The starting design is a 63-residue helical minibinder against small ribosomal subunit protein bS6 from Alphaproteobacteria. Its third and fourth helices lie across the target's strands and reach the neighboring loops and a helical segment. All structures and outcomes described here are computed, with no experiment to confirm them.

Target sequence: MSNYEHVIISRPDISSTQVEEMVKHLGEKLKPLGGKVVGTEYWGLKNLAYRIKKNRKAHYSMLQIEAPAAAIHEIERQHRINEDILRYMSIRVEEFPEGPSPIMAKREERRRRDESDRR

Starting binder: QTEAERLKKLSDEAAENGDYDKFAKYFKAYMEASGSYEAFYKVRKENPEGYYALAKKMIEDAQ

Modelled complex:
Amino acid sequence: MSNYEHVIISRPDISSTQVEEMVKHLGEKLKPLGGKVVGTEYWGLKNLAYRIKKNRKAHYSMLQIEAPAAAIHEIERQHRINEDILRYMSIRVEEFPEGPSPIMAKREERRRRDESDRR
Amino acid sequence: QTEAERLKKLSDEAAENGDYDKFAKYFKAYMEASGSYEAFYKVRKENPEGYYALAKKMIEDAQ
Repeated sequence: MSNYEHVIISRPDISSTQVEEMVKHLGEKLKPLGGKVVGTEYWGLKNLAYRIKKNRKAHYSMLQIEAPAAAIHEIERQHRINEDILRYMSIRVEEFPEGPSPIMAKREERRRRDESDRR
Repeated sequence: QTEAERLKKLSDEAAENGDYDKFAKYFKAYMEASGSYEAFYKVRKENPEGYYALAKKMIEDAQ
């Protein structure tokens, strides 16, 4: 049983709602494999540094997963055949930091600034 | 002394200069050279712009 930060990038032509559903289904698939999703973050639709499978943008999602290594390998196997997923990675970590990642905190600050500029 | 130590120093210098692309390049190479990816989550707290650049480079380079 280990902790993983799992990042996926998805085709830009699916909706953020479809990305959210895909992430929810990952959590359901992990349960019978002995894993659970501790947290999730949607980082947004972002530009890629270079084209990946002819795409210049992708949806970025991060999941914090507690699971045995075999469960991670199985969801990665499923990702390899999912045509909506461009890339994925898993990084084993000792613990999960509390609170939202710095990326989410930065997005909230920019959103507030943009709203104040409009008013 | 070691290649990992050299790469870590280069990543620190890049972060000090605000060059997040170089930071991501050197820190990713540092993790590969050291065989340790546990430092990844520490970047998340200590260097938020560097963390984003690092995570983005890592996932884009993933197979």

On helix 3, binder F40 and Y41 rest against target I91 and V93, respectively, while binder R44 forms salt bridges with target E5 and E41. On helix 4, binder Y51 hydrogen-bonds to target E5, binder M58 and I59 cover a largely nonpolar patch of strands, and binder E60 and D61 meet the loop around target Y50. This design is the current lead at the outset.

## Trial 1: E38H+Y41N+R44T+Y52F

E38H+Y41N+R44T+Y52F is strongly disfavored by the calculation. The variant cannot be placed reliably, so interpretation rests on the old contacts. Threonine cannot reproduce the salt bridges of binder R44, and asparagine offers target V93 less surface than tyrosine. These costs probably outweigh any relief of repulsion between binder E38 and target E94.

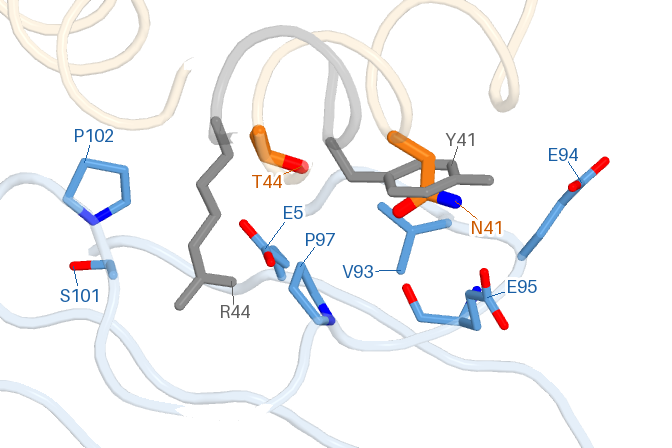
R44T+Y41N near target E5, V93 and P97, with old side chains gray, new ones orange and target residues blue. Dashes in these pictures mark polar contacts in a single prediction; the text counts only contacts that most of the models share.

## Trial 2: E60G

With E60G, predicted affinity decreases. In the current lead, this glutamate lies along target L48, A49, Y50 and I52 and hydrogen-bonds to target Y60 and the A49 backbone. The new pose is uncertain, but glycine has no side chain to offer the loop and may also loosen the end of helix 4.

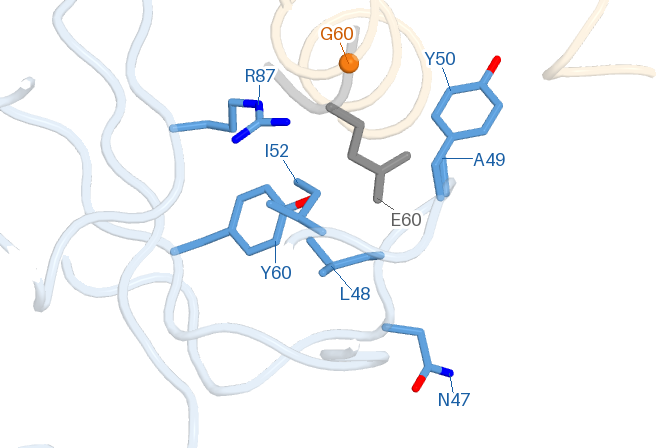
E60G beside target L48, A49, Y50 and Y60.

## Trial 3: K56L+E60W

K56L+E60W is predicted to bind more weakly. Binder K56, on helix 4, hydrogen-bonds to the backbone of target N47, which a leucine side chain cannot do. Tryptophan may also be too bulky for the glutamate's site, although no dependable structure emerges to show this.

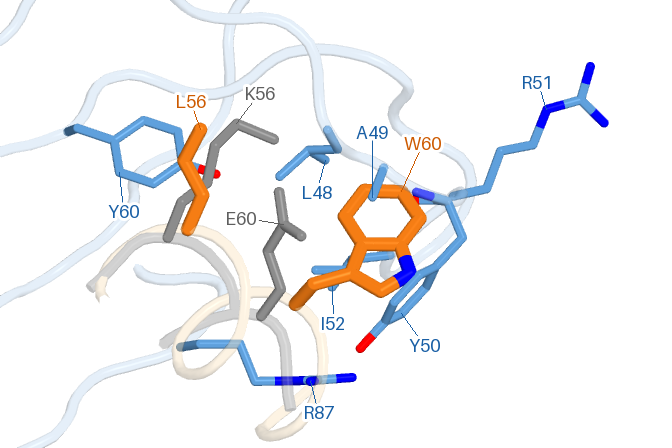
K56L+E60W with target L48, Y50, Y60 and R87.

## Trial 4: E38Y+Y41K+I59W+E60W

E38Y+Y41K+I59W+E60W is expected to reduce affinity greatly. Binder I59 nestles among target V7, I9, Y60, R87, Y88 and M89. Adjacent tryptophans could crowd this patch and the nearby loop, but with four substitutions and an unresolved binding mode, the cause cannot be assigned.

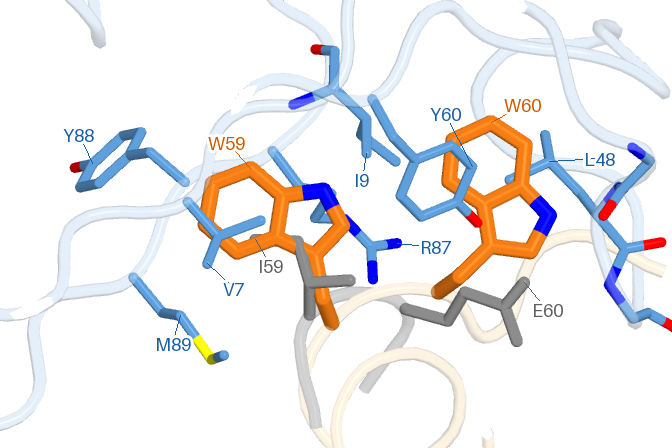
I59W+E60W among target V7, I9, L48, Y60 and M89.

## Trial 5: F40Y

F40Y is predicted to bind more tightly. The ring stays against target I91, and the residue now also touches and hydrogen-bonds to target E5. The likely benefit is that one added hydroxyl reaches a nearby carboxylate while preserving the ring's packing. F40Y is carried forward into the current lead.

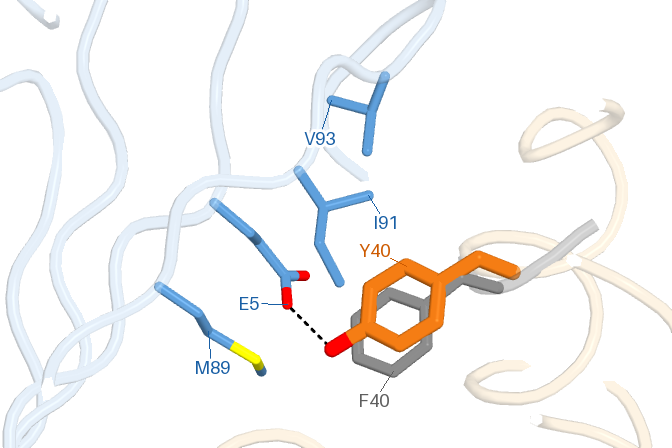
F40Y beside target E5, M89, I91 and V93.

## Trial 6: Y41R+R44Y+K56H+E60S

For Y41R+R44Y+K56H+E60S, predicted affinity decreases sharply. No trustworthy pose results. Tyrosine removes the charge that binder R44 presents to target E5 and E41, and the shorter histidine and serine may fail to reach the backbone of target N47 and A49. The new arginine one turn away appears insufficient to compensate.

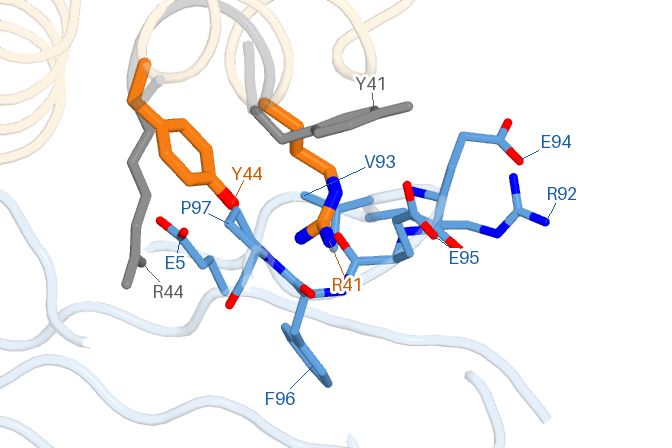
Y41R+R44Y near target E5, V93, E95 and P97.

## Trial 7: R44M+K56I+M58I+Q63M

R44M+K56I+M58I+Q63M is predicted to bind much more weakly. The variant's placement is unclear, but two charged hydrogen-bond donors become nonpolar. Branched isoleucine may also fit target M89 and I91 less well than the flexible binder M58. Binder Q63 only grazes the target and has little contact to lose.

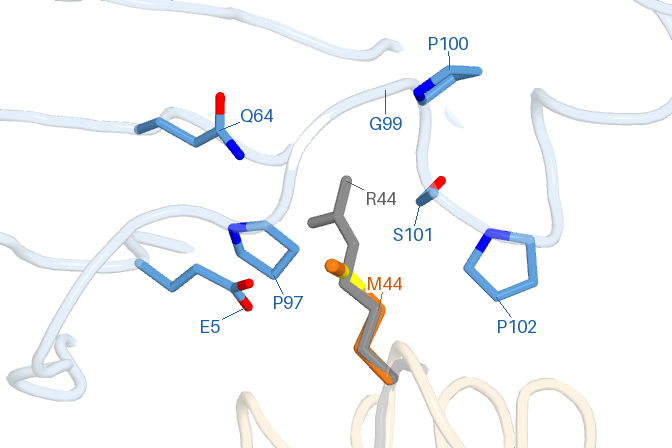
R44M with target E5, P97, G99 and S101.

## Trial 8: I59F

I59F is heavily disfavored by the calculation. This single substitution leaves the binder without a well-defined pose. Phenylalanine is nonpolar like isoleucine, so the problem is probably shape: the space between target V7, I9, Y60 and M89 seems too tight for an aromatic ring.

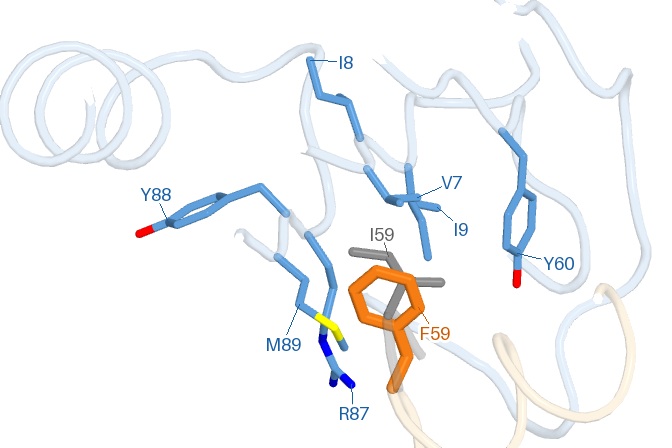
I59F among target V7, I9, Y60 and M89.

## Trial 9: Y41H+Y52M+K56M+E60V

Y41H+Y52M+K56M+E60V is expected to reduce affinity. Binder H41 keeps target V93 but loses E94 and E95, while binder M52 touches target W43 as well as I103. Binder M56 gives up the hydrogen bond to target N47. Binder V60 still bonds through its backbone but loses the bonds to target A49 and Y60. Nonpolar packing seems a poor replacement for these polar links.

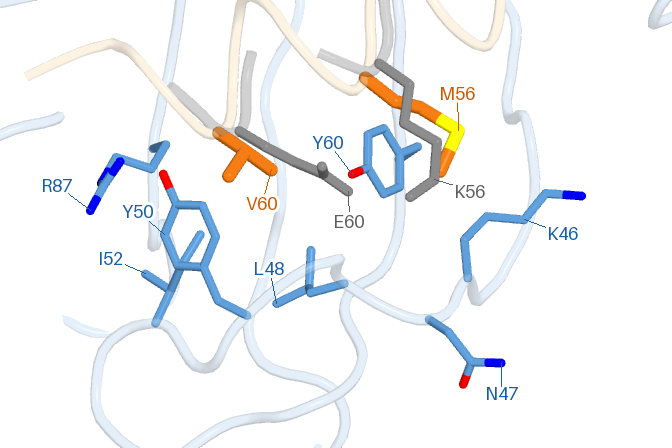
K56M+E60V beside target N47, Y50, I52 and Y60.

## Trial 10: Y41W+I59V

With Y41W+I59V, predicted affinity increases. Binder W41 lays a broader ring against target V93 and E95, and binder V59 reaches the same target residues as isoleucine despite being smaller. The contacts change little and do not reveal which substitution is responsible. Both join F40Y in the current lead.

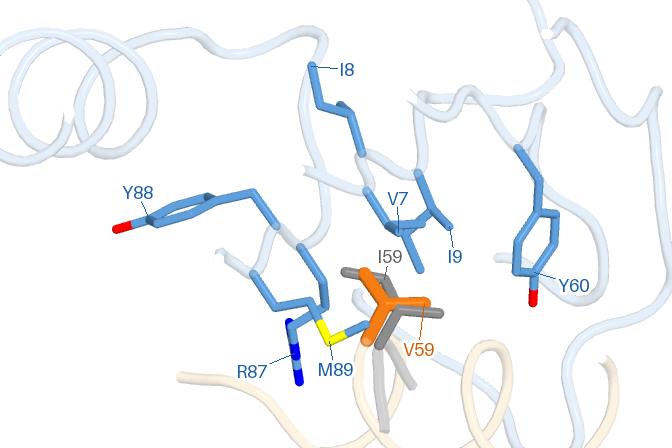
I59V surrounded by target V7, I9, Y60 and M89.

## Trial 11: V59D

V59D is predicted to bind far more weakly. Aspartate is close to valine in size, but it would bury a charge against target V7, I9 and M89. The cost of stripping water from that carboxylate plausibly explains why no convincing complex forms in the model.

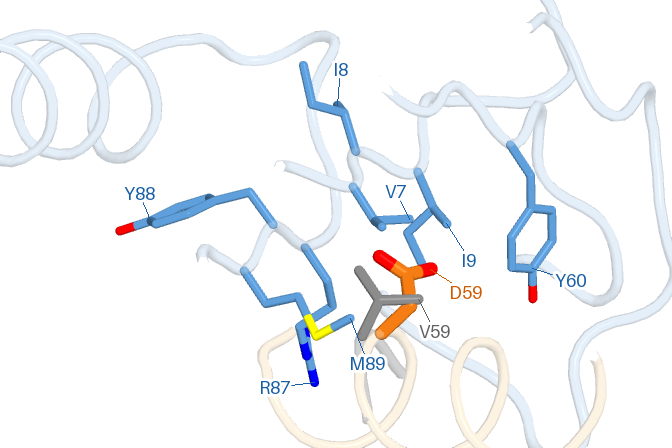
V59D with target V7, I9, R87 and M89.

## Trial 12: Y40N+R44I+E49D+K56M

Y40N+R44I+E49D+K56M is strongly disfavored by the calculation. It removes the ring and hydroxyl of binder Y40 and the charge of binder R44, both residues facing target E5, along with the lysine that bonds to target N47. These losses probably add up, though the new contacts cannot be determined.

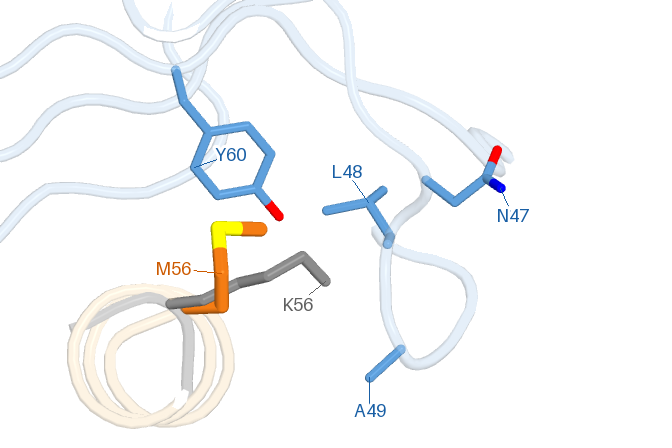
K56M near target N47, L48, A49 and Y60.

## Trial 13: M31G+Y37R+Y51N+D61Q

After M31G+Y37R+Y51N+D61Q, predicted affinity decreases steeply. The pose is unreliable, but asparagine is probably too short to replace binder Y51 against target E5, W43 and P102. The binder also loses the Y37 ring that meets target I91. Binder M31 makes no consistent target contact, yet glycine there could destabilize helix 2.

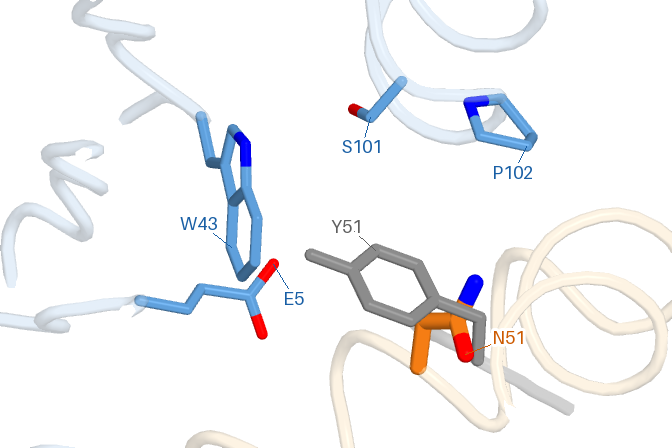
Y51N beside target E5, W43, S101 and P102.

## Trial 14: Y40R+R44W+E49W+M58L

Y40R+R44W+E49W+M58L is expected to reduce affinity severely. In the current lead, target E5 receives a hydrogen bond from binder Y40 and a salt bridge from binder R44. Swapping the aromatic and charged roles may spoil that geometry, although the other substitutions and the lack of a settled pose leave this open.

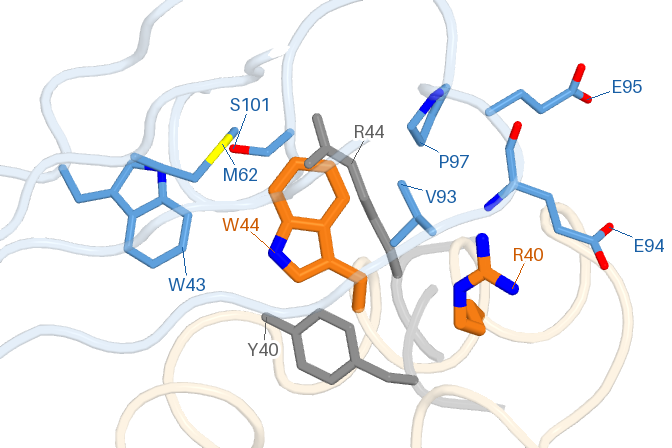
Y40R+R44W near target W43, V93, P97 and S101.

## Trial 15: Y52I

Y52I leaves predicted affinity essentially unchanged. This helix 4 residue keeps its contact with target I103 and trades target W43 for P102, apparently exchanging one nonpolar contact for a comparable one. The current lead retains Y52.

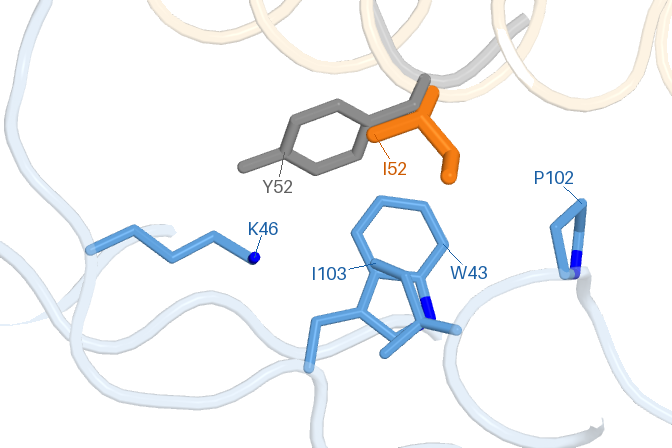
Y52I with target W43, K46, P102 and I103.

## Trial 16: Y51F+D61A

Y51F+D61A is predicted to bind much more weakly. Lacking the hydroxyl, binder F51 loses the hydrogen bond to target E5 and only brushes that residue, with no packing left against target W43 or P102. Binder A61 still bonds to target Y50 through its backbone. The missing hydroxyl is therefore the likelier cause, though it is not tested alone.

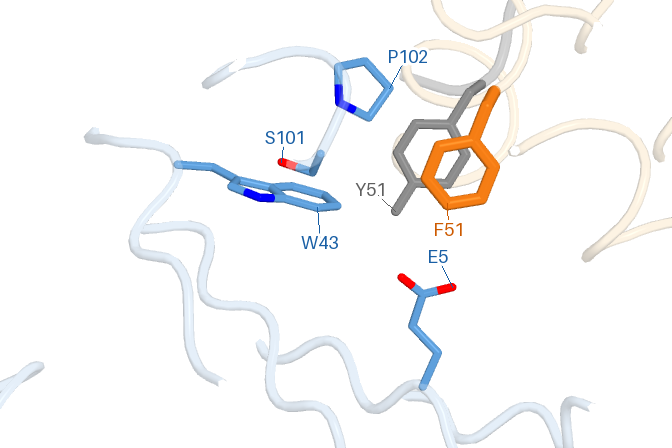
Y51F near target E5, W43, S101 and P102.

## Trial 17: A39G+E49R+Y52I+D61Y

A39G+E49R+Y52I+D61Y is expected to enhance affinity. Binder Y61 rests against target Y50 in place of the former hydrogen bond, and binder I52 meets target P102, I103 and K106. Binder G39 and R49 make no persistent target contact.

The interface also adjusts elsewhere. Binder Y40 gains target M89, and binder W41 trades target E95 for I91 and a hydrogen bond to the R92 backbone, while binder Y51 loses packing against target E5 and W43. Since Y52I alone is neutral, the gain presumably depends on at least one of the other substitutions. All four are carried forward.

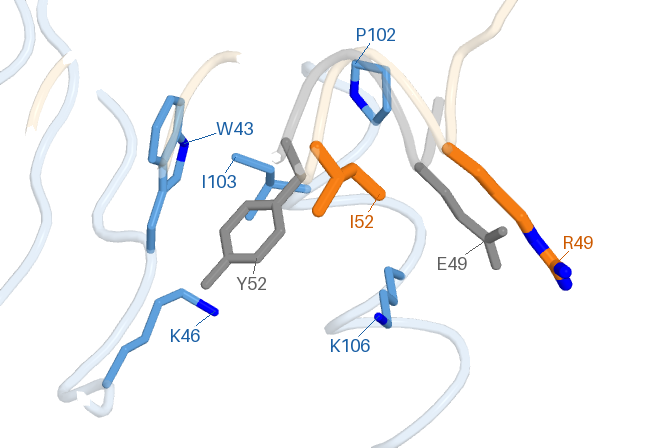
E49R+Y52I beside target W43, P102, I103 and K106.

## The resulting design

The best design overall is A39G+F40Y+Y41W+E49R+Y52I+I59V+D61Y. It is predicted to bind far more tightly than the starting design, and its interface is modelled with confidence.

Final binder: QTEAERLKKLSDEAAENGDYDKFAKYFKAYMEASGSYEGYWKVRKENPRGYIALAKKMVEYAQ

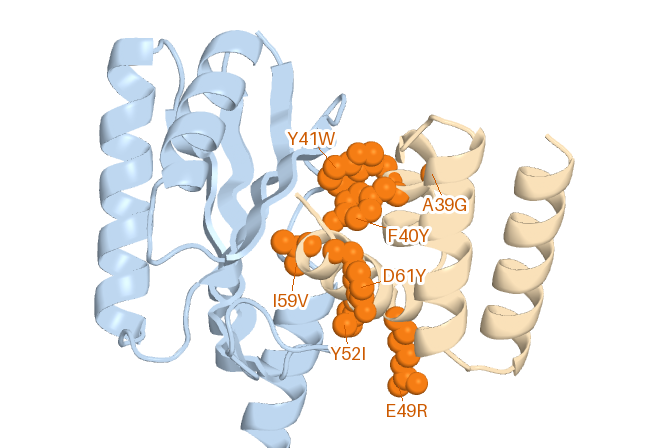
The final complex, with the target pale blue, the binder pale orange and side chains that differ from the start as orange spheres.

## What this target wants from a binder

The predictions favor a compact, branched, nonpolar side chain at binder position 59, facing target V7, I9 and M89, with binder M58 packed alongside. They also favor tyrosines at binder positions 40 and 51, whose hydroxyls share target E5 while their rings cover nonpolar surface. The evidence is direct for position 40 and inferred from combined substitutions for position 51. Tryptophan fits at binder position 41, over target I91 and V93.

At the loop around target A49, the calculation prefers binder E60 and, less certainly, K56, both able to form side-chain hydrogen bonds. Binder R44 also appears worth keeping, although it is never changed alone and the final model shows it against target P97 and P102 without its earlier salt bridges. There is more freedom at binder position 52, which accepts tyrosine or isoleucine, and at position 61, where an aromatic ring can meet target Y50.

The predictions argue against an aromatic ring or a negative charge at binder position 59, glycine at position 60, and combinations that strip away hydrogen bonds to target E5 or to the backbone of target N47 and A49.